# Mutating a minibinder against a DUF2004 domain-containing protein

The target is a DUF2004 domain-containing protein from the Chryseobacterium group.

Target sequence: MKIIYYLFLILMLASCSKNSSQPKNDSSMKYFETLNFKNLTDSYISKDINIDGNKISIDLNFENNQPTTKELKNLNQFLDKLSKTVETNDSRIKSEFKSPNENSVKDYITHHLSEISTDELQHLIDVKDKSKTDEVRLLEKLRLKRIGIYPQDNNQYSVFDYTIGEELTQYLIVILTDKEGKIIDITMES

Starting binder sequence: MRLTLAELIEELKRRFADSLREIVLERDADRFLYELADDGSVTAYDEDGNPVPVPVRVRFKRR

In silico complex, binder last:
């Protein structure tokens, strides 16, 4: 008699839990709210997002369609702080340019100032504005275009691709971070 | 026309010579075929001939 009541009570609690309206996207993450990470159909997912008024391409690159619970937790945490990481990376680009040491950001700017034609340069930056150097004006055109995330890569978790314009150059400044958003390297890539 | 990964790597080494720091390969890069344009841009294709995100990046030396 008591055993029968406990069995019914257990079944009623299980039914109540199942009857709770679970959101369609309870595995959802910031920027990927409609994606079901527990039942992925593709290992590559790409979309446009907005960060601070800027349209940026973001992509997820899975090695397989079955990420672990830990990998999903790490991805969720990374995506939750992504806007902060972008802000940090944008500031780091500026401080790299001002550094006395040689670095990829300086090389990128110097290279493109020497290689962009006078006509293209005048369309890209205001060479008549004497309040800044041409280097600083070109640096201000260096914009984040793409964020690539590799949730199952322990060495190079994400890449942040910067360009002055795809129509002008094949070259990128790329910031690489770990899963915590810590900068590992800043390099020139193509 | 279309290159294997090994052929792409050789062409990238030849084209970028002394400025090349490393060639970064992502998983499955050896399964794809590649086109290398005159401007140095790379396109990748899967076994069915469909374009895929390029799993190869060229990283340059600091100057």
């Amino acid at each position: 008699m008591k055993i029968i009541y406990y069995l019914f009570l257990i079944l009623m609690l299980a039914s109540c839990s199942k009857n709770s309206s679970q959101p369609k996207n309870d595995s959802s993450m910031k920027y990927f709210e409609t994606l079901n990470f527990k039942n992925l159909t593709d290992s590559y997912i790409s979309k446009d997002i907005n960060i601070d008024g800027n349209k940026i391409s973001i992509d997820l690159n899975f090695e397989n369609n079955q990420p672990t619970t830990k990998e999903l937790k790490n991805l969720n945490q990374f995506l939750d702080k992504l806007s902060k990481t972008v802000e940090t990376n944008d500031s780091r680009i500026k401080s790299e340019f001002k550094s006395p040491n040689e670095n990829s950001v300086k090389d990128y700017i110097t290279h493109h100032l020497s290689e962009i034609s006078t006509d293209e340069l005048q369309h890209l930056i205001d060479v008549k504005d004497k309040s800044k150097t041409d280097e600083v004006r070109l640096l201000e055109k260096l914009r984040l275009k793409r964020i690539g995330i590799y949730p199952q890569d322990n060495n190079q978790y994400s890449v942040f691709d910067y360009t002055i314009g795809e129509e002008l150059t094949q070259y990128l400044i790329v910031i690489l971070t770990d899963k915590e958003g810590k900068i590992i390297d800043i390099t020139m890539e193509s | 026309m279309r290159l294997t990964l090994a052929e792409l790597i050789e062409e990238l080494k030849r084209r970028f010579a002394d400025s090349l720091r490393e060639i970064v390969l992502e998983r499955d890069a050896d399964r794809f075929l590649y086109e290398l344009a005159d401007d140095g841009s790379v396109t990748a294709y899967d076994e069915d001939g469909n374009p895929v995100p390029v799993p190869v990046r060229v990283r340059f030396k600091r100057r």

Every structure and binding outcome described here is a computational prediction, not a measurement.

## Round 1: R63H

The R63H variant's predicted affinity for the target increases. The binder's C-terminal residue keeps its backbone hydrogen bond to target D107, and as histidine it also packs against that aspartate. The compact ring may settle there more readily than a long, flexible arginine, although the binder also shifts on the target, so the gain need not be local. This variant becomes the working design.

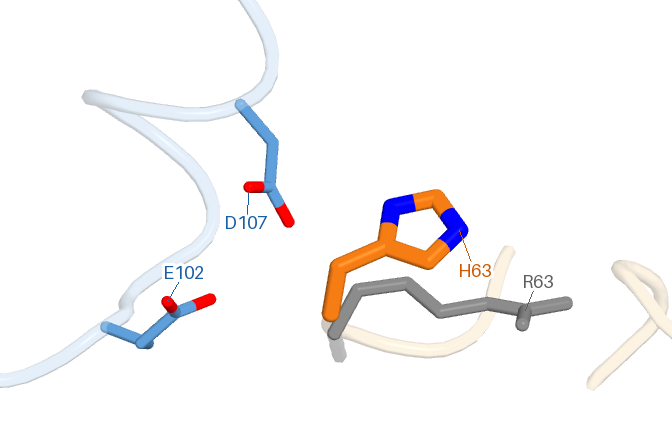
R63H near target E102 and D107, with the old binder laid onto the new pose, the old side chain in gray, the new one in orange and target residues in blue. In every panel, a dashed line is a polar contact in that particular model; some don't hold up in repeat predictions, and the text doesn't count them.

## Round 2: F60H

The predicted outcome of F60H for engagement of the target is an improvement. In the binder's fourth strand, F60 packs against target Y171, M188, E189 and S190. Histidine retains the packing on Y171 and E189 and the backbone pairing with M188, and it adds a hydrogen bond to S190. A flat ring with polar nitrogens plausibly suits this partly polar site. Elsewhere, binder R57 gains packing on target E189, while binder R27 loses a hydrogen bond to the backbone of target E63. F60H is carried forward.

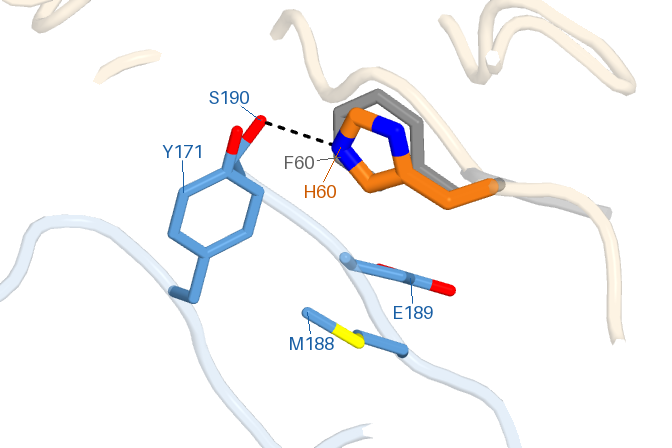
F60H beside target Y171, M188, E189 and S190.

## Round 3: R21I and R59T

After R21I and R59T, the binder likely binds far more loosely. In the working design, R21 in the first strand forms a salt bridge with target D185, while R59 in the fourth forms one with target E189 and packs along T187 and E189. The variant cannot be placed reliably on the target. Removing positive charge opposite these acidic residues is a plausible cause, but the share of each mutation is unknown. Neither is kept.

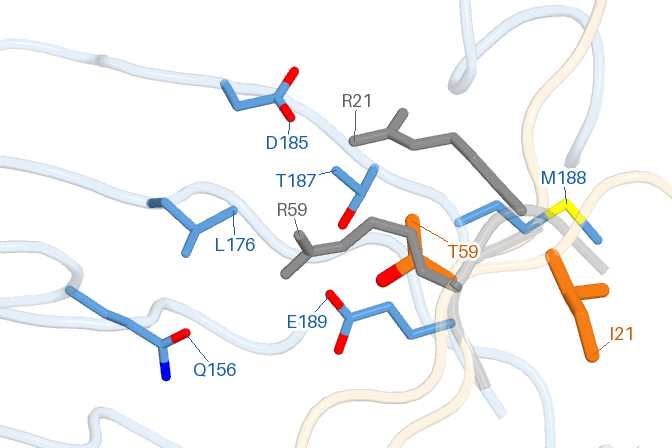
R59T and R21I laid onto the earlier pose, near target D185, T187 and E189.

## Round 4: E26K, G40Y, D46S and P53L

Once E26K, G40Y, D46S and P53L are made, the binder is expected to grip the target much more loosely than the working design does. No dependable binding arrangement emerges. Beforehand, binder E26 hydrogen-bonds to and packs against target Y150, G40 grazes target Q170, P53 rests on target Y44, and D46 has no consistent partner. Lysine cannot accept a hydrogen bond as glutamate does, and tyrosine adds bulk where glycine had no side chain. Either could matter, but the effects cannot be separated. The set is discarded.

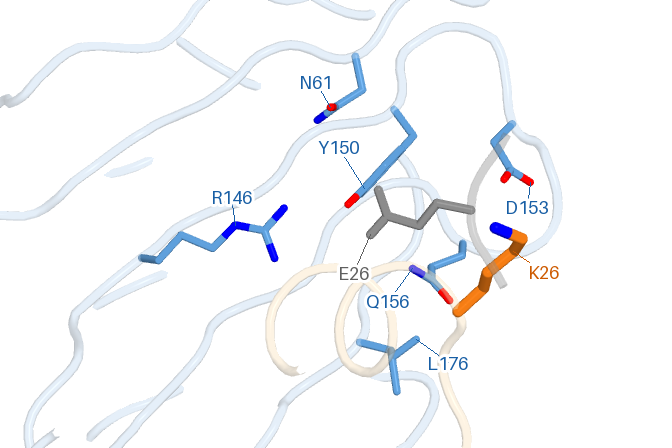
E26K laid onto the earlier pose, near target N61, R146 and Y150.

## Round 5: E26P and H60R

The E26P/H60R variant is predicted to bind the target far less tightly than the working design. Proline removes the carboxylate facing target Y150 and constrains the binder's loop. Arginine replaces the ring that lay against target Y171 and E189 and hydrogen-bonded to S190. Both changes could be disruptive, and the modelled complex is too uncertain to distinguish them. The working design is unchanged.

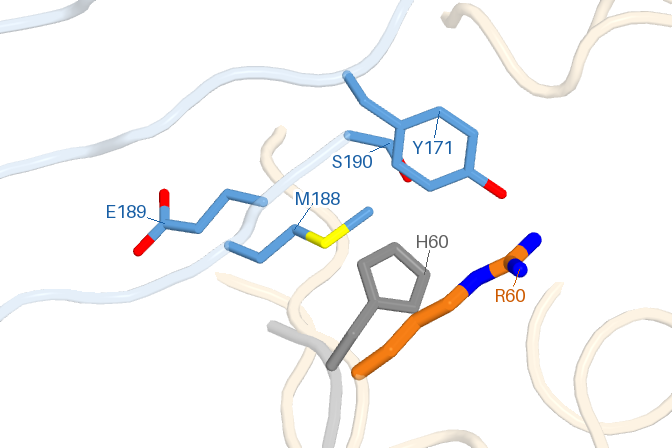
H60R laid onto the earlier pose, beside target Y171, M188, E189 and S190.

## Round 6: R57L and H60W

Where R57L and H60W are made, the binder's computed affinity falls steeply. Although binder R57 lies near the like-charged target R146, it forms salt bridges with target D161 and E189, which leucine cannot do. Tryptophan keeps a ring at position 60 but may be too large for the site by target Y171. With no reliable structure for the variant, both explanations remain inferences. Both mutations are dropped.

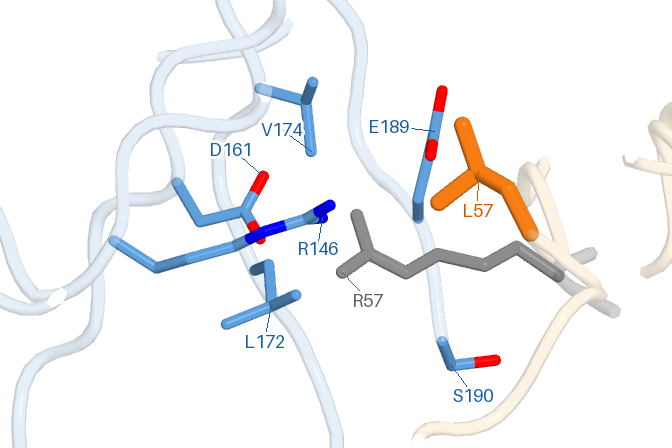
R57L laid onto the earlier pose, near target R146, D161 and E189.

## Round 7: D39A and R62E

The D39A/R62E variant's predicted affinity decreases sharply. The backbone of binder D39 hydrogen-bonds to target Q170 in the working design. Binder R62 forms a salt bridge with target D185 and hydrogen bonds to S104 and the I186 backbone. The variant finds no well-defined position on the target. Glutamate at 62 would probably repel D185, though D39A may also contribute. Neither mutation is retained.

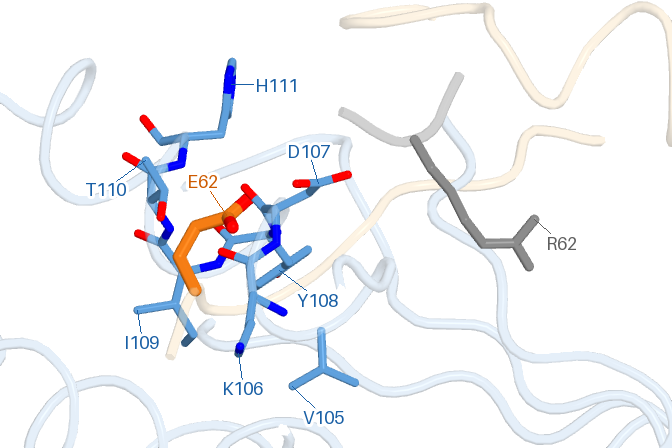
R62E laid onto the earlier pose, with target residues V105 through H111.

## Round 8: P53M

For predicted engagement of the target, P53M brings essentially no change. The loop proline packs against target Y44, and the longer methionine also reaches target D59 and R146. The binder shifts, with its H63 gaining packing on target D107. The added contact yields no clear benefit, perhaps because a nonpolar side chain offers little to charged neighbors. The working design keeps P53.

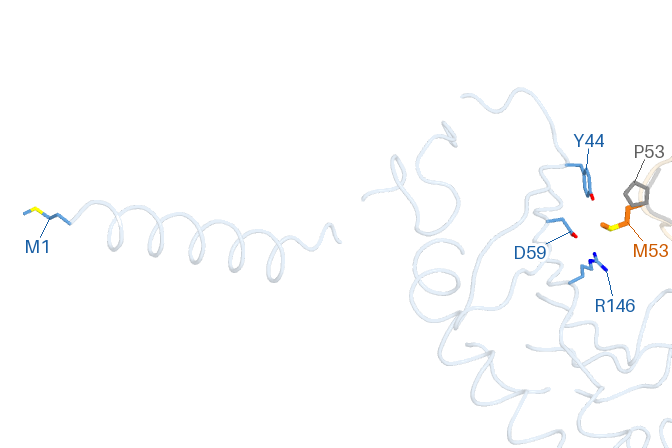
P53M near target M1, Y44, D59 and R146.

## Round 9: D39Y

After D39Y, the binder likely binds much more loosely. The loop aspartate engages target Q170 through a backbone hydrogen bond, which tyrosine could in principle preserve, yet no trustworthy complex is predicted. The contacts do not explain this loss. Aspartate often stabilizes turns, so it may shape the binder's loop, an idea also consistent with the result for the D39A-containing variant. D39 stays.

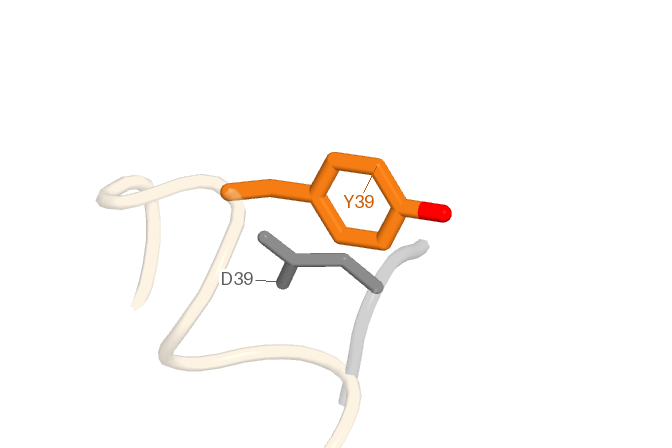
D39Y laid onto the earlier pose, with no target residue close enough to be drawn.

## Round 10: S41Y and R59E

With S41Y and R59E in place, the binder is expected to hold the target far more loosely than the working design does. S41, in the third strand, only brushes target Q170, whereas R59 forms a salt bridge with target E189. The variant has no convincing placement. Charge reversal opposite E189 is a plausible cause and agrees with round 3, but R59 is not changed alone in either round, and the bulky tyrosine could also interfere. The pair is set aside.

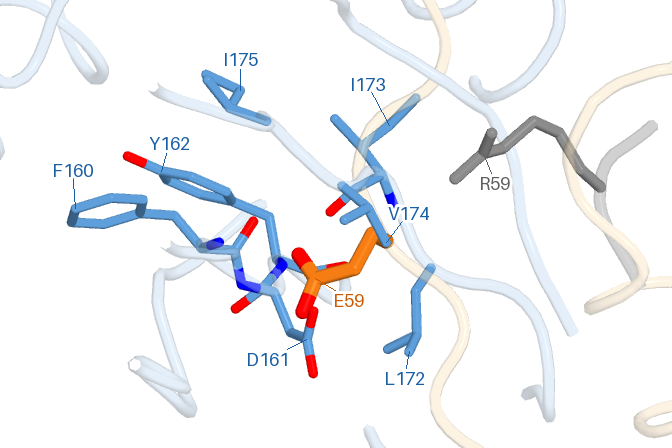
R59E laid onto the earlier pose, with target D161, L172 and V174 among the residues drawn.

## Round 11: R27K and R62K

The R27K/R62K variant is predicted to bind more tightly than the working design. In the binder loop, R27 packs against target E63, whereas K27 hydrogen-bonds to that residue's backbone and packs against target L7. K62 keeps the salt bridge with target D185 but gives up arginine's hydrogen bonds to S104 and I186, suggesting that charge is the more important feature there. The backbone of binder S41 also gains a hydrogen bond to target Q170. Neither lysine can take sole credit, and both enter the working design.

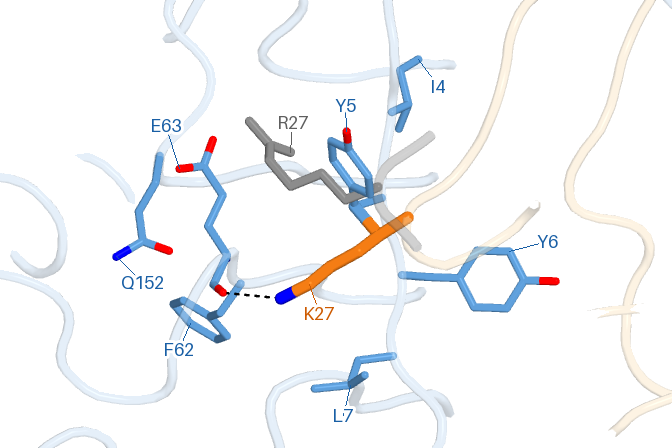
R27K near target L7, F62 and E63.

## Round 12: I9V, E26P, K27S and H60R

Where I9V, E26P, K27S and H60R are made, modelled affinity drops steeply. The binder adopts a different pose. Its P26 packs against target Y44 instead of Y6 and Y150, and its S27 leaves target L7 and E63 to hydrogen-bond with D42 and the Y44 backbone. Binder R60 loses the packing that histidine had and pairs its backbone with target S190 instead of M188, suggesting that the strands have slipped out of register. Helix position 9 makes no steady contact in either form. The result echoes round 5 without isolating a cause, and none of these mutations is kept.

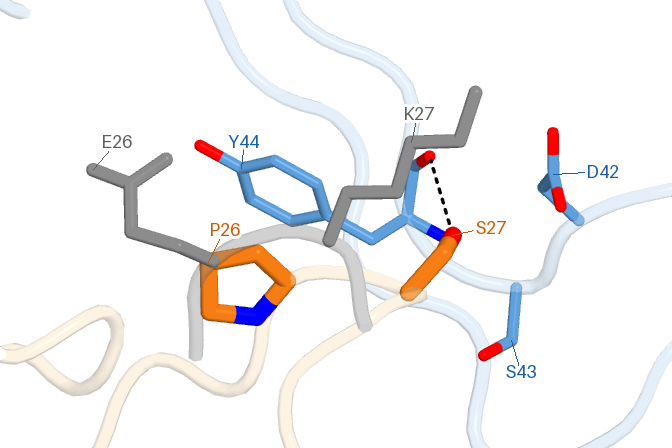
K27S and E26P near target D42, S43 and Y44, with the old binder laid onto the new pose.

## Round 13: F16L

The F16L variant's predicted affinity decreases greatly. F16, in the binder's helix, touches target Q170 and Y171 only lightly. Leucine makes no steady contact, and the binder shifts. So small a loss of contact hardly explains so large an effect, and the ring may instead support the binder's own packing next to the interface. F16 is retained.

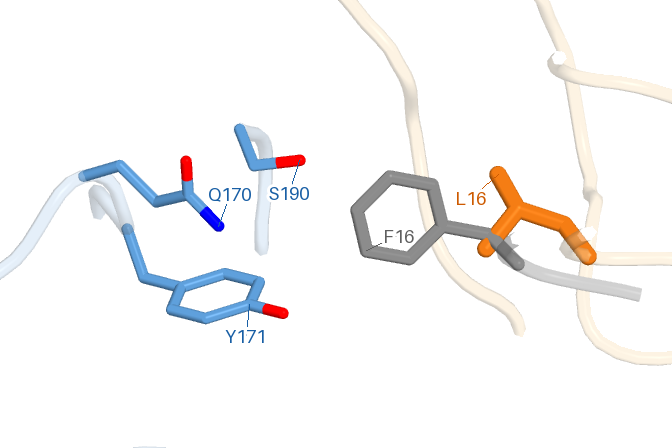
F16L near target Q170, Y171 and S190.

## Round 14: R14G, L20F, V42P and H60F

The computed outcome of R14G, L20F, V42P and H60F is improved engagement of the target. Binder positions 14, 20 and 42 have no steady target contact before or after. Restoring F60 trades the hydrogen bond to target S190 for packing against it, while preserving contact with Y171, M188 and E189 and the backbone pairing with M188. As the binder shifts, its K27 gains a hydrogen bond to target S43 and its R57 packs against target S190.

Because histidine is favored in round 2, this result does not show that phenylalanine is inherently better. Both rings appear to fit, and the other mutations may act through the binder's shape. All four are carried forward.

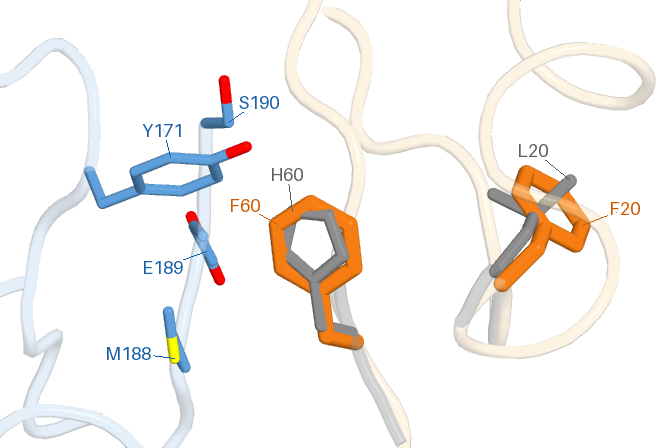
H60F and L20F, with target Y171, M188, E189 and S190.

## Round 15: R57K and F60Y

After R57K and F60Y, the binder likely binds far more loosely. Both substitutions are chemically conservative, yet the binder sits differently on the target. K57 makes no steady contact, losing arginine's salt bridges with target D161 and E189. Y60 loses the ring packing and pairs its backbone with target S190 instead of M188, as R60 does in round 12. Lysine may lack the reach and geometry to bridge both acids, or the tyrosine hydroxyl may crowd its site. Neither mutation is adopted.

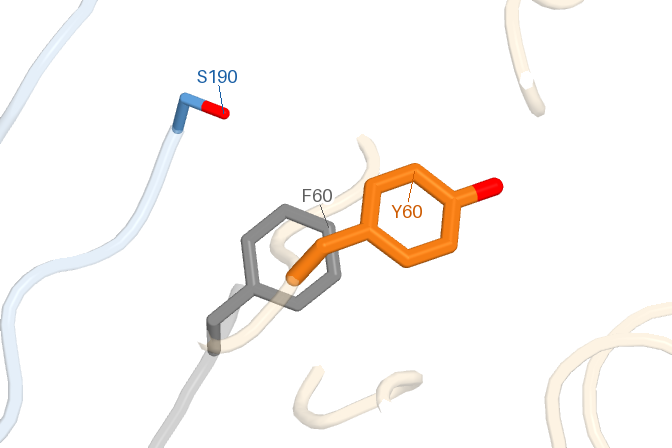
F60Y near target S190, with the old binder laid onto the new pose.

## The resulting design

The best design is that of round 14, which carries R14G, L20F, R27K, V42P, R62K and R63H relative to the start. It is predicted to bind far better than the starting binder, through a confidently modelled interface.

Final binder sequence: MRLTLAELIEELKGRFADSFREIVLEKDADRFLYELADDGSPTAYDEDGNPVPVPVRVRFKKH

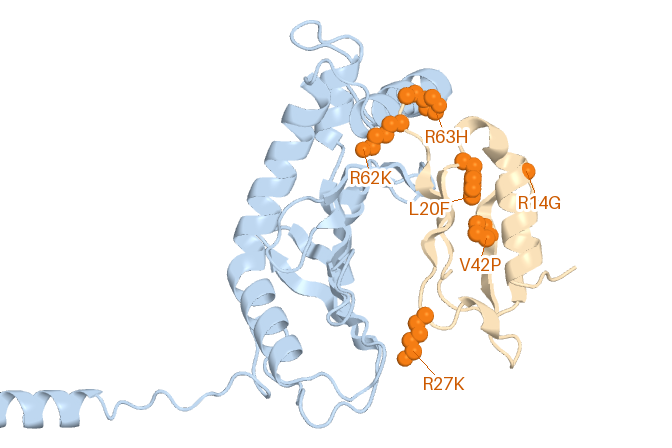
The final complex, with the target in pale blue, the binder in pale orange and side chains that differ from the start as orange spheres.

## What the predictions favor for this target

The predictions favor a binder strand paired with the target's C-terminal strand, with backbone hydrogen bonds from binder V58 to target S190 and from binder position 60 to target M188. Position 60 suits a modest ring, phenylalanine or histidine, lying against target Y171 and E189. Positive binder side chains meet the surrounding target acids: R57 bridges D161 and E189, R59 meets E189, and R21 and K62 meet D185. In the binder's loops, the favored arrangement has E26 against target Y150, K27 at target S43 and E63, and H63 at target D107.

Binder F16 and D39 are worth preserving despite their modest contacts, since replacing either alone causes a large predicted loss. The predictions also argue against removing or reversing the positive charges, replacing E26 or R57, and putting arginine, tryptophan or tyrosine at position 60, although these cautions come from combined mutations. Extra contact alone, as with P53M, need not improve predicted binding.